# Shaping a minibinder for a bacterial acetyltransferase

A tryptophan on a helix is the landmark of this site on a bacterial Gcn5-related N-acetyltransferase (GNAT) domain. Acidic side chains surround it, and a proline-rich stretch and a tyrosine-bearing loop complete the surface.

Target sequence: MHVVQYEPRYKPYFIRFNTEWITTYFGPLEDEDHWTFEHLEELIDTGAMVFFAIEGDDVLACCMAMPVPGTEPGAGSSWEICKLGSTSERPHAGAGSLVFGAAMRWALNKGASRLQLISNTRLGPALGIYEKFGFRRVELDDYGYTRGDIAFEFVPGRDRPGPGHRNT

Starting binder, 66 residues: MSEEEKEALLKLANKALLYYYFHIKRGGKADEELLEYILKLKKEIREDKNLSPEVKEKLEKIISKF

Co-folded model of the target and the binder:
């Protein structure tokens, strides 16, 4: 199993995997979801990236890293990790962790001084991934997130990435 | 338009698009006219079309709203 970056052929999997968990746990897609799916290539042009876990011909999971505008004084930027989804057709332990780690490393390699994510307590397996990679729970800002009830943050130098990484 | 000017304007258009995206992600109302306008300006910059001299100012004004 290995990770690749976004290519147009993977867009249907990004849409399918994320639509499945959104509609299963929350109901109809929201304006943000529709916009993201419709304009994904435009988001990638802004510096975002989507990662996919591949095994043979099977696409198993995806995760997106996005630059957050206007949040960093000085040398770094804030990045958001979002749209973590996986295939519902067969269990593939570790596929979600693999793409999450790739999205996280990519943002850090781009100079991120802070990573953020908004999630929901109903998404138990995803919450375990965030904690495994060293994200800490933080207070959720009251900005009208309709399906977020929990927030996480990772700060390089304060926090330590998950297994296989040493902060040296 | 020089290659440096083009690249700077494209970065500014992408910044406007990111501000728009986070606006809707945070529960703001979609504004399809504004989105289409940003995308139109980005396309015109990319294709070296005759741009208004005010393109930079228009993109900066959009960003400042957020």
């Amino acid at each position: 199993m290995h990770v690749v970056q976004y290519e147009p052929r993977y867009k249907p999997y990004f849409i399918r995997f994320n639509t499945e968990w959104i509609t299963t746990y929350f109901g109809p897609l929201e304006d943000e979801d529709h916009w993201t799916f419709e304009h994904l290539e435009e988001l990638i042009d802004t510096g975002a990236m989507v990662f996919f876990a591949i095994e043979g011909d099977d696409v198993l999971a995806c995760c997106m890293a996005m630059p957050v505008p206007g949040t960093e004084p000085g040398a770094g930027s804030s990045w958001e990790i979002c749209k973590l989804g996986s295939t519902s057709e067969r269990p593939h332990a570790g596929a979600g962790s693999l793409v999450f780690g790739a999205a996280m490393r990519w943002a850090l390699n781009k100079g991120a001084s802070r990573l953020q994510l908004i999630s929901n307590t109903r998404l138990g397996p995803a919450l375990g991934i965030y904690e495994k990679f060293g994200f800490r729970r933080v207070e959720l800002d009251d900005y009208g997130y309709t399906r977020g009830d929990i927030a996480f943050e990772f700060v390089p130098g304060r926090d330590r990435p998950g297994p296989g990484h040493r902060n040296t | 338009m020089s290659e440096e000017e083009k690249e700077a304007l494209l970065k500014l258009a992408n910044k406007a698009l990111l501000y728009y995206y986070f606006h809707i992600k945070r529960g703001g109302k979609a504004d399809e006219e504004l989105l289409e306008y940003i995308l139109k300006l980005k396309k015109e910059i990319r294709e070296d079309k005759n741009l208004s001299p005010e393109v930079k100012e228009k993109l900066e004004k959009i960003i400042s709203k957020f």

Every structure and outcome here comes from computation, not experiment. Each step modifies the parent, the best design so far. Substitutions always belong to the binder, whose first two helices face the target.

## Tyr20→Val + Lys25→Ala + Arg26→Tyr + Lys42→Arg

What do these four substitutions do together? They are predicted to destabilize the complex severely. In the parent, Tyr20 touches target Trp35, Arg26 meets the target's loop tyrosines, and both lysines form salt bridges. The variant has no reliable pose. Losing Lys25's pairing with target Glu32 and Glu80 may matter, but no substitution is isolated.

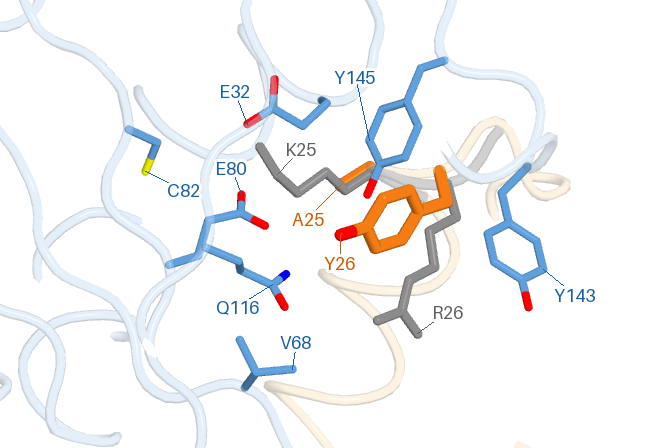
Arg26→Tyr and Lys25→Ala overlaid on the parent's pose near Glu32, Glu80 and Tyr145, with old side chains gray, new ones orange and target residues blue. Only one of the repeated predictions is pictured each time, with dashes for its possible hydrogen bonds; a bond that most other predictions lack is treated as absent in the text.

## Leu18→Asp

Can position 18 in the first helix take a charge? Computed binding drops sharply. Leucine nestles against target Thr46, Pro67 and Pro69, whereas the aspartate variant cannot be placed confidently. This largely nonpolar patch probably offers a carboxylate little to replace water.

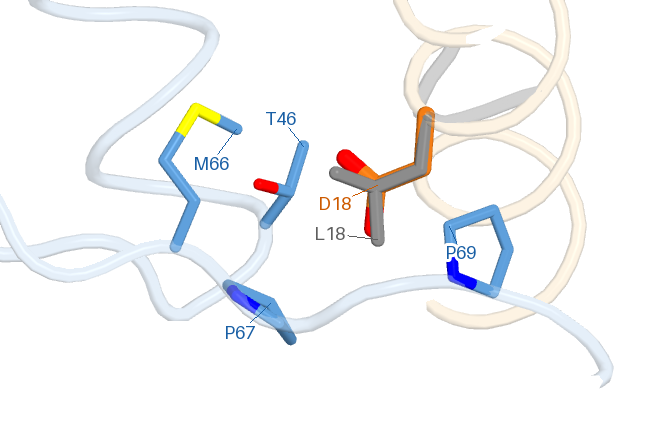
Leu18→Asp overlaid on the parent's pose, beside target Thr46, Pro67 and Pro69.

## Leu17→His

How does histidine fare next door? It is predicted to be very harmful. Leu17 lies against target Trp35, Glu42 and Thr46, and with histidine the docking becomes uncertain. A small polar ring may cover that surface poorly.

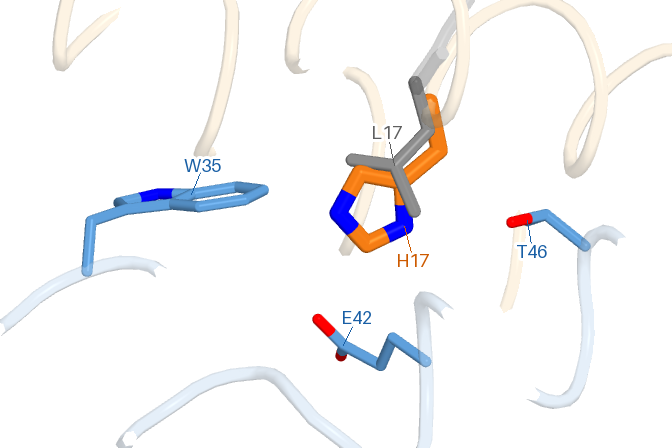
Leu17→His with target Trp35, Glu42 and Thr46.

## Leu18→Met

Is another nonpolar residue enough at position 18? Methionine underperforms badly in silico. No dependable pose replaces leucine's fit against the target's prolines. Since methionine is also hydrophobic, leucine's branched shape appears to matter.

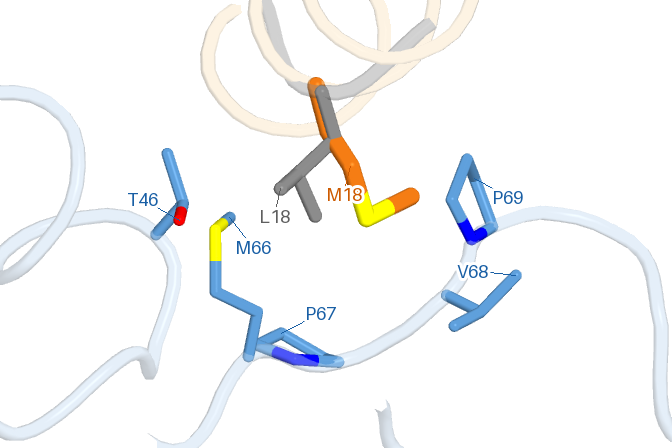
Leu18→Met overlaid on the parent's pose, near target Thr46, Pro67 and Pro69.

## Leu18→Glu + Arg26→Asn + Leu35→Arg + Arg46→Ile

What happens when both helices change like this? Binding is predicted to weaken greatly. In the parent, Leu35 touches target Trp35 and His39, while Arg46 only grazes target Asp45. The variant's placement is unresolved. Charge at position 18 is a suspect, given the aspartate result, but the other substitutions may contribute.

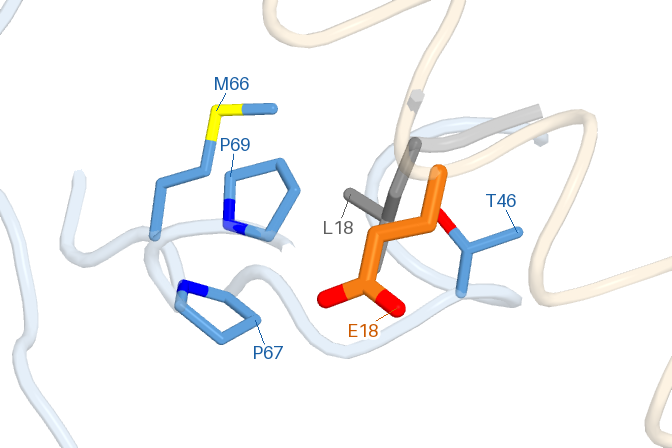
Leu18→Glu with target Thr46, Met66, Pro67 and Pro69.

## Leu39→Phe

Is there room for a ring here in the second helix? The substitution is predicted to be harmless, but no improvement. Phenylalanine keeps leucine's contact with target Glu42 and reaches target His39, which binder Leu35 stops touching. The trade seems even, and the parent stays.

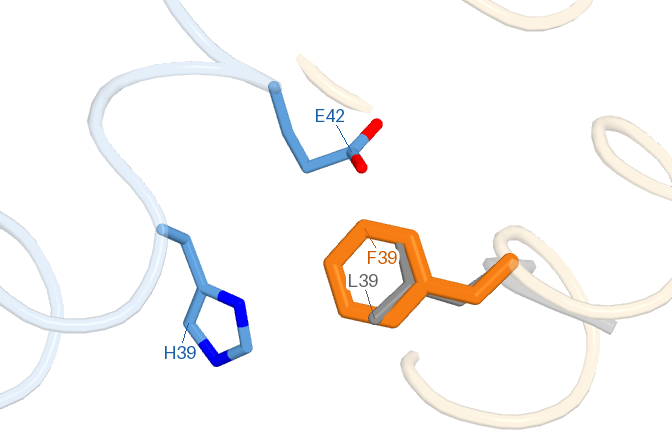
Leu39→Phe with target His39 and Glu42.

## Leu17→Gln

Would a flexible amide suit position 17? Computed binding falls steeply. Leucine's contacts with target Trp35, Glu42 and Thr46 give way to an uncertain pose. As with histidine, the loss of hydrophobic surface is a plausible cause.

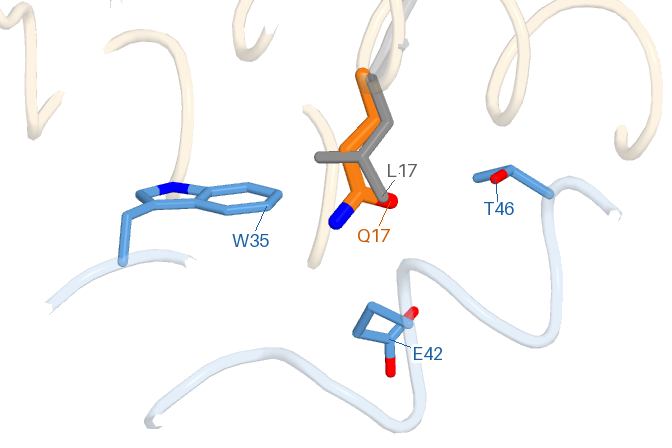
Leu17→Gln overlaid on the parent's pose, by target Trp35, Glu42 and Thr46.

## Leu17→Ile + Leu18→Met + Lys25→His + Lys42→Phe

Can the leucines and lysines change together? This combination is predicted to be highly harmful, yielding no trustworthy pose. It removes the charges that pair with target Glu32, Glu80, Glu42 and Asp45. Methionine was already costly alone, so we learn little about isoleucine.

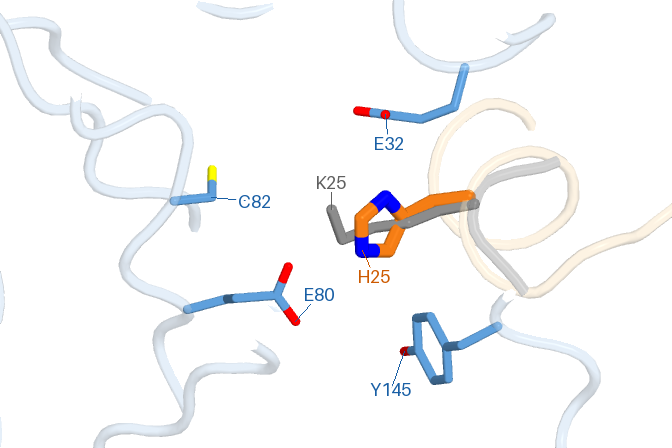
Lys25→His overlaid on the parent's pose, near target Glu32, Glu80 and Tyr145.

## Leu35→His

What does histidine do in the second helix? It is predicted to strengthen binding, and the variant becomes the parent. Leucine rested against target Trp35 and His39; histidine instead hydrogen bonds to target Glu42. Binder Tyr21 also shifts its hydrogen bonding from target Glu32 and Thr36 to Glu42. A hydrogen-bonding side chain seems to suit this partly polar surface.

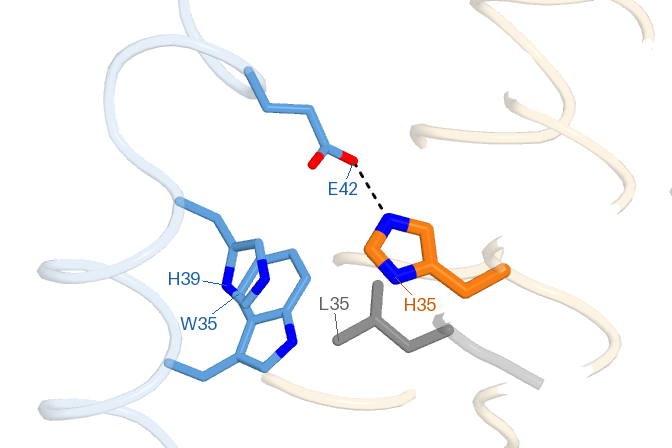
Leu35→His with target Trp35, His39 and Glu42.

## Tyr21→Trp + Phe22→Leu + Arg26→Gly + Lys42→Tyr

How does the binder take this reshuffling of aromatics? It underperforms by a wide margin in silico. Tyr21 had lain against the target's helical face and Phe22 against the stretch from Met66 to Pro69; now no credible pose emerges. Altered ring sizes, a helix-loosening glycine or the lost salt bridge to target Asp45 could each contribute.

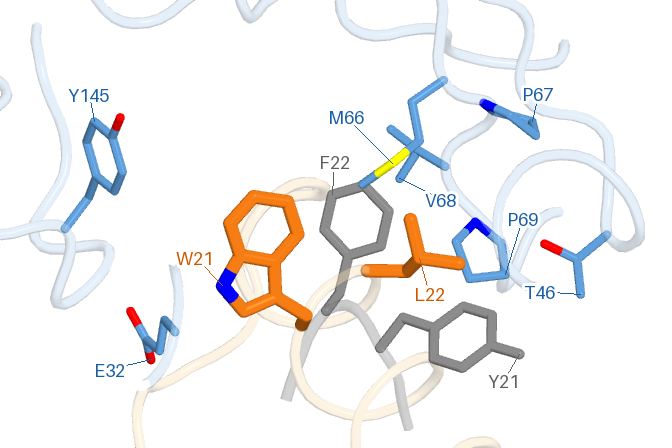
Phe22→Leu and Tyr21→Trp near target Thr46, Met66, Pro67 and Pro69.

## Asn14→Asp

Does swapping an amide for an acid matter in the first helix? It is predicted to destabilize the complex greatly. Asparagine touches target Thr46. In a shifted pose, aspartate hydrogen bonds to target Trp35 but sits near target Glu42, and binder Leu18 loses target Pro67. Repulsion from this acidic surface probably drives the displacement.

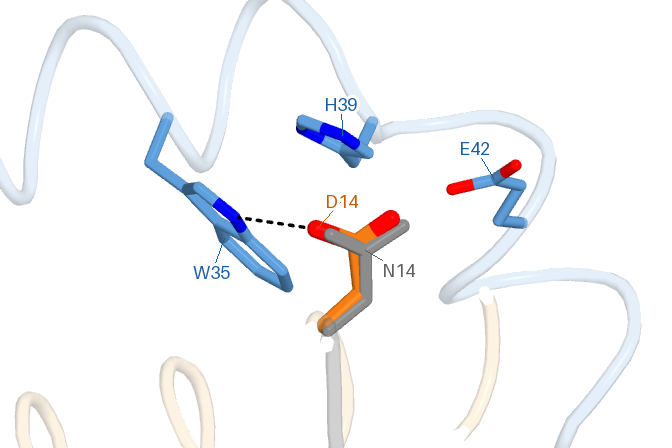
Asn14→Asp near target Trp35, His39 and Glu42, with the parent overlaid on the new pose.

## His35→Asn

Must position 35 have a ring? With asparagine, computed binding is about unchanged, and histidine stays. Asparagine touches and hydrogen bonds to target Trp35, replacing histidine's bond to target Glu42. Hydrogen bonding may count more here than the particular partner.

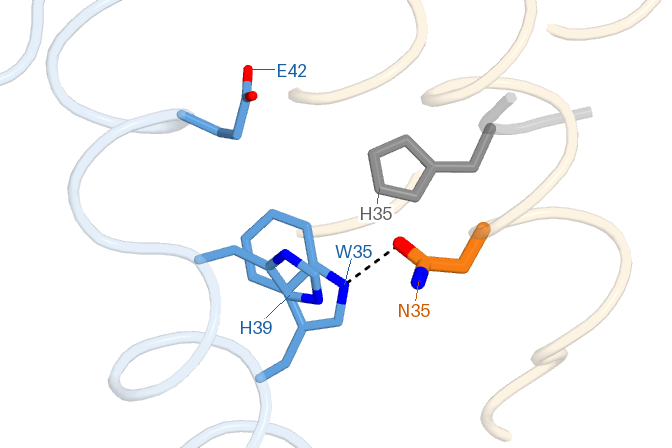
His35→Asn with target Trp35, His39 and Glu42.

## Leu18→Ile + Tyr21→Phe + Lys25→Glu + Leu39→Ile

Can conservative swaps accompany a charge reversal? Together they are predicted to weaken binding drastically, leaving the pose undetermined. Glutamate would face target Glu32 and Glu80, lysine's former partners, and phenylalanine lacks the hydroxyl that bonded to target Glu42. The blame cannot be divided among the four.

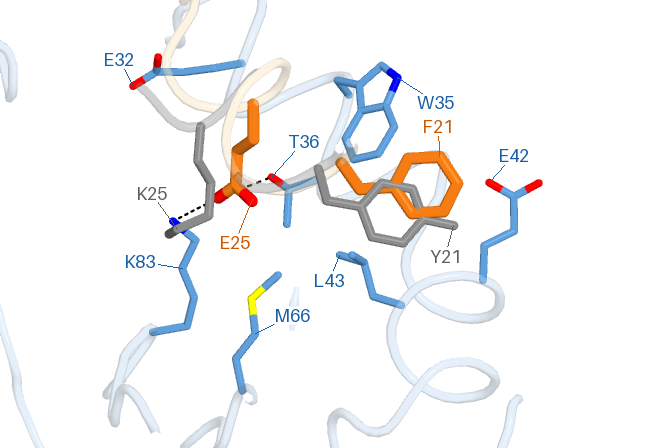
Lys25→Glu and Tyr21→Phe near target Glu32, Trp35, Glu42 and Leu43.

## Tyr21→His

Will a smaller ring serve at position 21? Computed binding goes down markedly. Histidine keeps target Trp35 and Leu43 and meets Met66, but loses Thr46 and the hydrogen bond to Glu42. Binder Leu18 also loses target Thr46. Tyrosine's greater reach probably lets it pack and hydrogen bond at once.

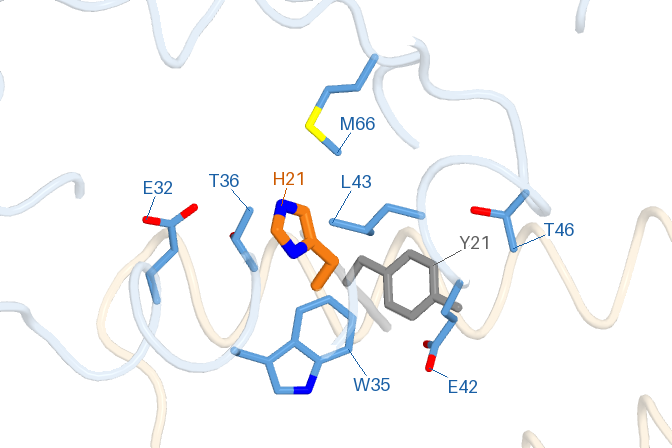
Tyr21→His with target Trp35, Glu42, Leu43, Thr46 and Met66.

## Arg26→Lys

What about exchanging one positive residue for another in the first helix? The substitution is predicted to be helpful and is carried forward. Arginine touched target Tyr143 and Tyr145, while lysine keeps only Tyr145. Binder Tyr21 moves its hydrogen bond back to target Thr36, and binder Leu17 regains target Thr46. These contacts do not clearly explain the gain.

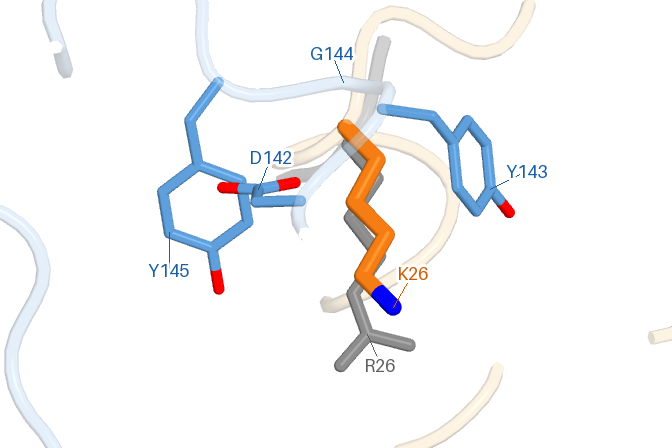
Arg26→Lys with target Tyr143 and Tyr145.

## Lys15→Pro + Tyr21→His + Lys26→Gln + Leu39→Ser

How does this set fare? It is predicted to be deeply harmful, with no convincing pose. Lys15 only brushes target Pro69 and Gly70, but proline would likely distort the first helix. Histidine at 21 was already costly alone, obscuring any effect of changing Lys26 beside target Tyr145 or Leu39 beside target Glu42.

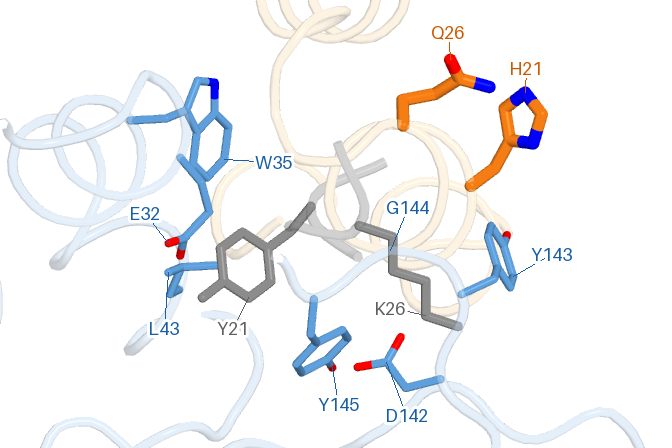
Tyr21→His and Lys26→Gln overlaid on the parent's pose, near target Trp35, Leu43 and Tyr145.

## Leu17→Tyr + Tyr20→Leu + Glu32→Arg + Val55→Leu

What follows from changes across three helices? The variant outperforms in silico and becomes the parent. Where Leu17 touched only target Thr46, tyrosine also covers Glu42 and Leu43. Leu20 gives up tyrosine's contact with target Trp35, which binder Ala30 now meets. In the second helix, Arg32 forms a salt bridge with target Glu38, where glutamate had no steady partner. Position 55, in the third helix, makes no lasting contact either way. Broader packing and better charge pairing are plausible reasons, though neither is isolated.

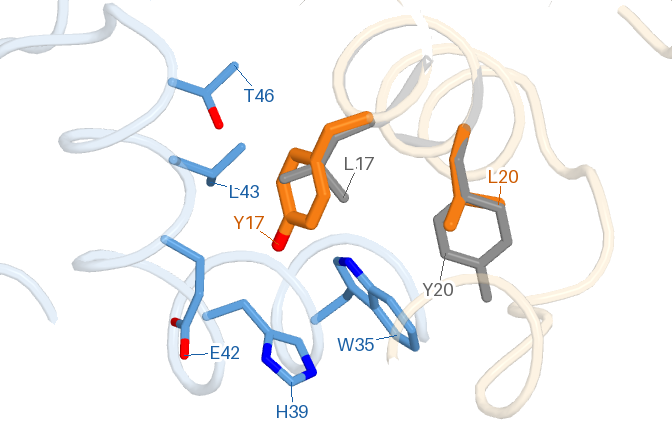
Leu17→Tyr and Tyr20→Leu with target Trp35, Glu42, Leu43 and Thr46.

## Lys25→Glu

What does this charge reversal do alone? It is predicted to weaken binding dramatically. Lysine pairs with target Glu80 and touches Tyr145. The variant docks differently, with glutamate hydrogen bonding around target Gly94, Gly96 and Ser97. Those bonds do not compensate, and repulsion from Glu80 probably disfavors the original arrangement.

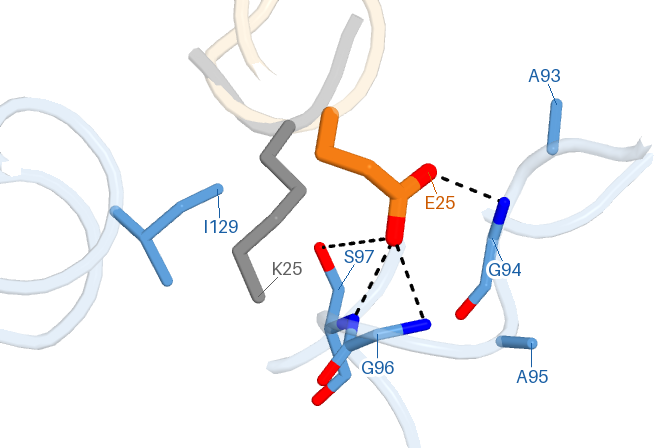
Lys25→Glu near target Gly94, Gly96 and Ser97, with the parent overlaid on the new pose.

## What this target wants

The best design carries Leu17→Tyr + Tyr20→Leu + Arg26→Lys + Glu32→Arg + Leu35→His + Val55→Leu. It far outperforms the start in silico, with a confidently modelled interface.

Final binder: MSEEEKEALLKLANKAYLYLYFHIKKGGKADRELHEYILKLKKEIREDKNLSPELKEKLEKIISKF

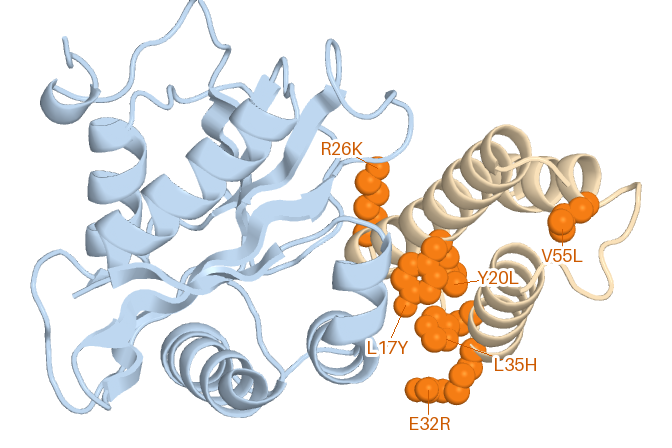
The final complex, with the target pale blue, the binder pale orange and side chains that differ from the start as orange spheres.

The predictions favor a first helix with substantial hydrophobic side chains: leucine or tyrosine at 17, leucine at 18 against target Pro67 and Pro69, and tyrosine at 21 against target Trp35 and Leu43, hydrogen bonding to Thr36. Phe22 covers target Met66, Val68 and Pro69, though it is never tested alone.

Around that core, they favor lysine at 25 facing target Glu80, lysine over arginine at 26, and histidine or asparagine at 35. In the final model, His35 hydrogen bonds to target His39, Arg32 pairs with target Glu38, and Lys42 and Arg46 pair with target Asp45. Position 39 accepts leucine or phenylalanine.

They disfavor acids at 14, 18 and 25, histidine or glutamine at 17, methionine at 18, and histidine at 21.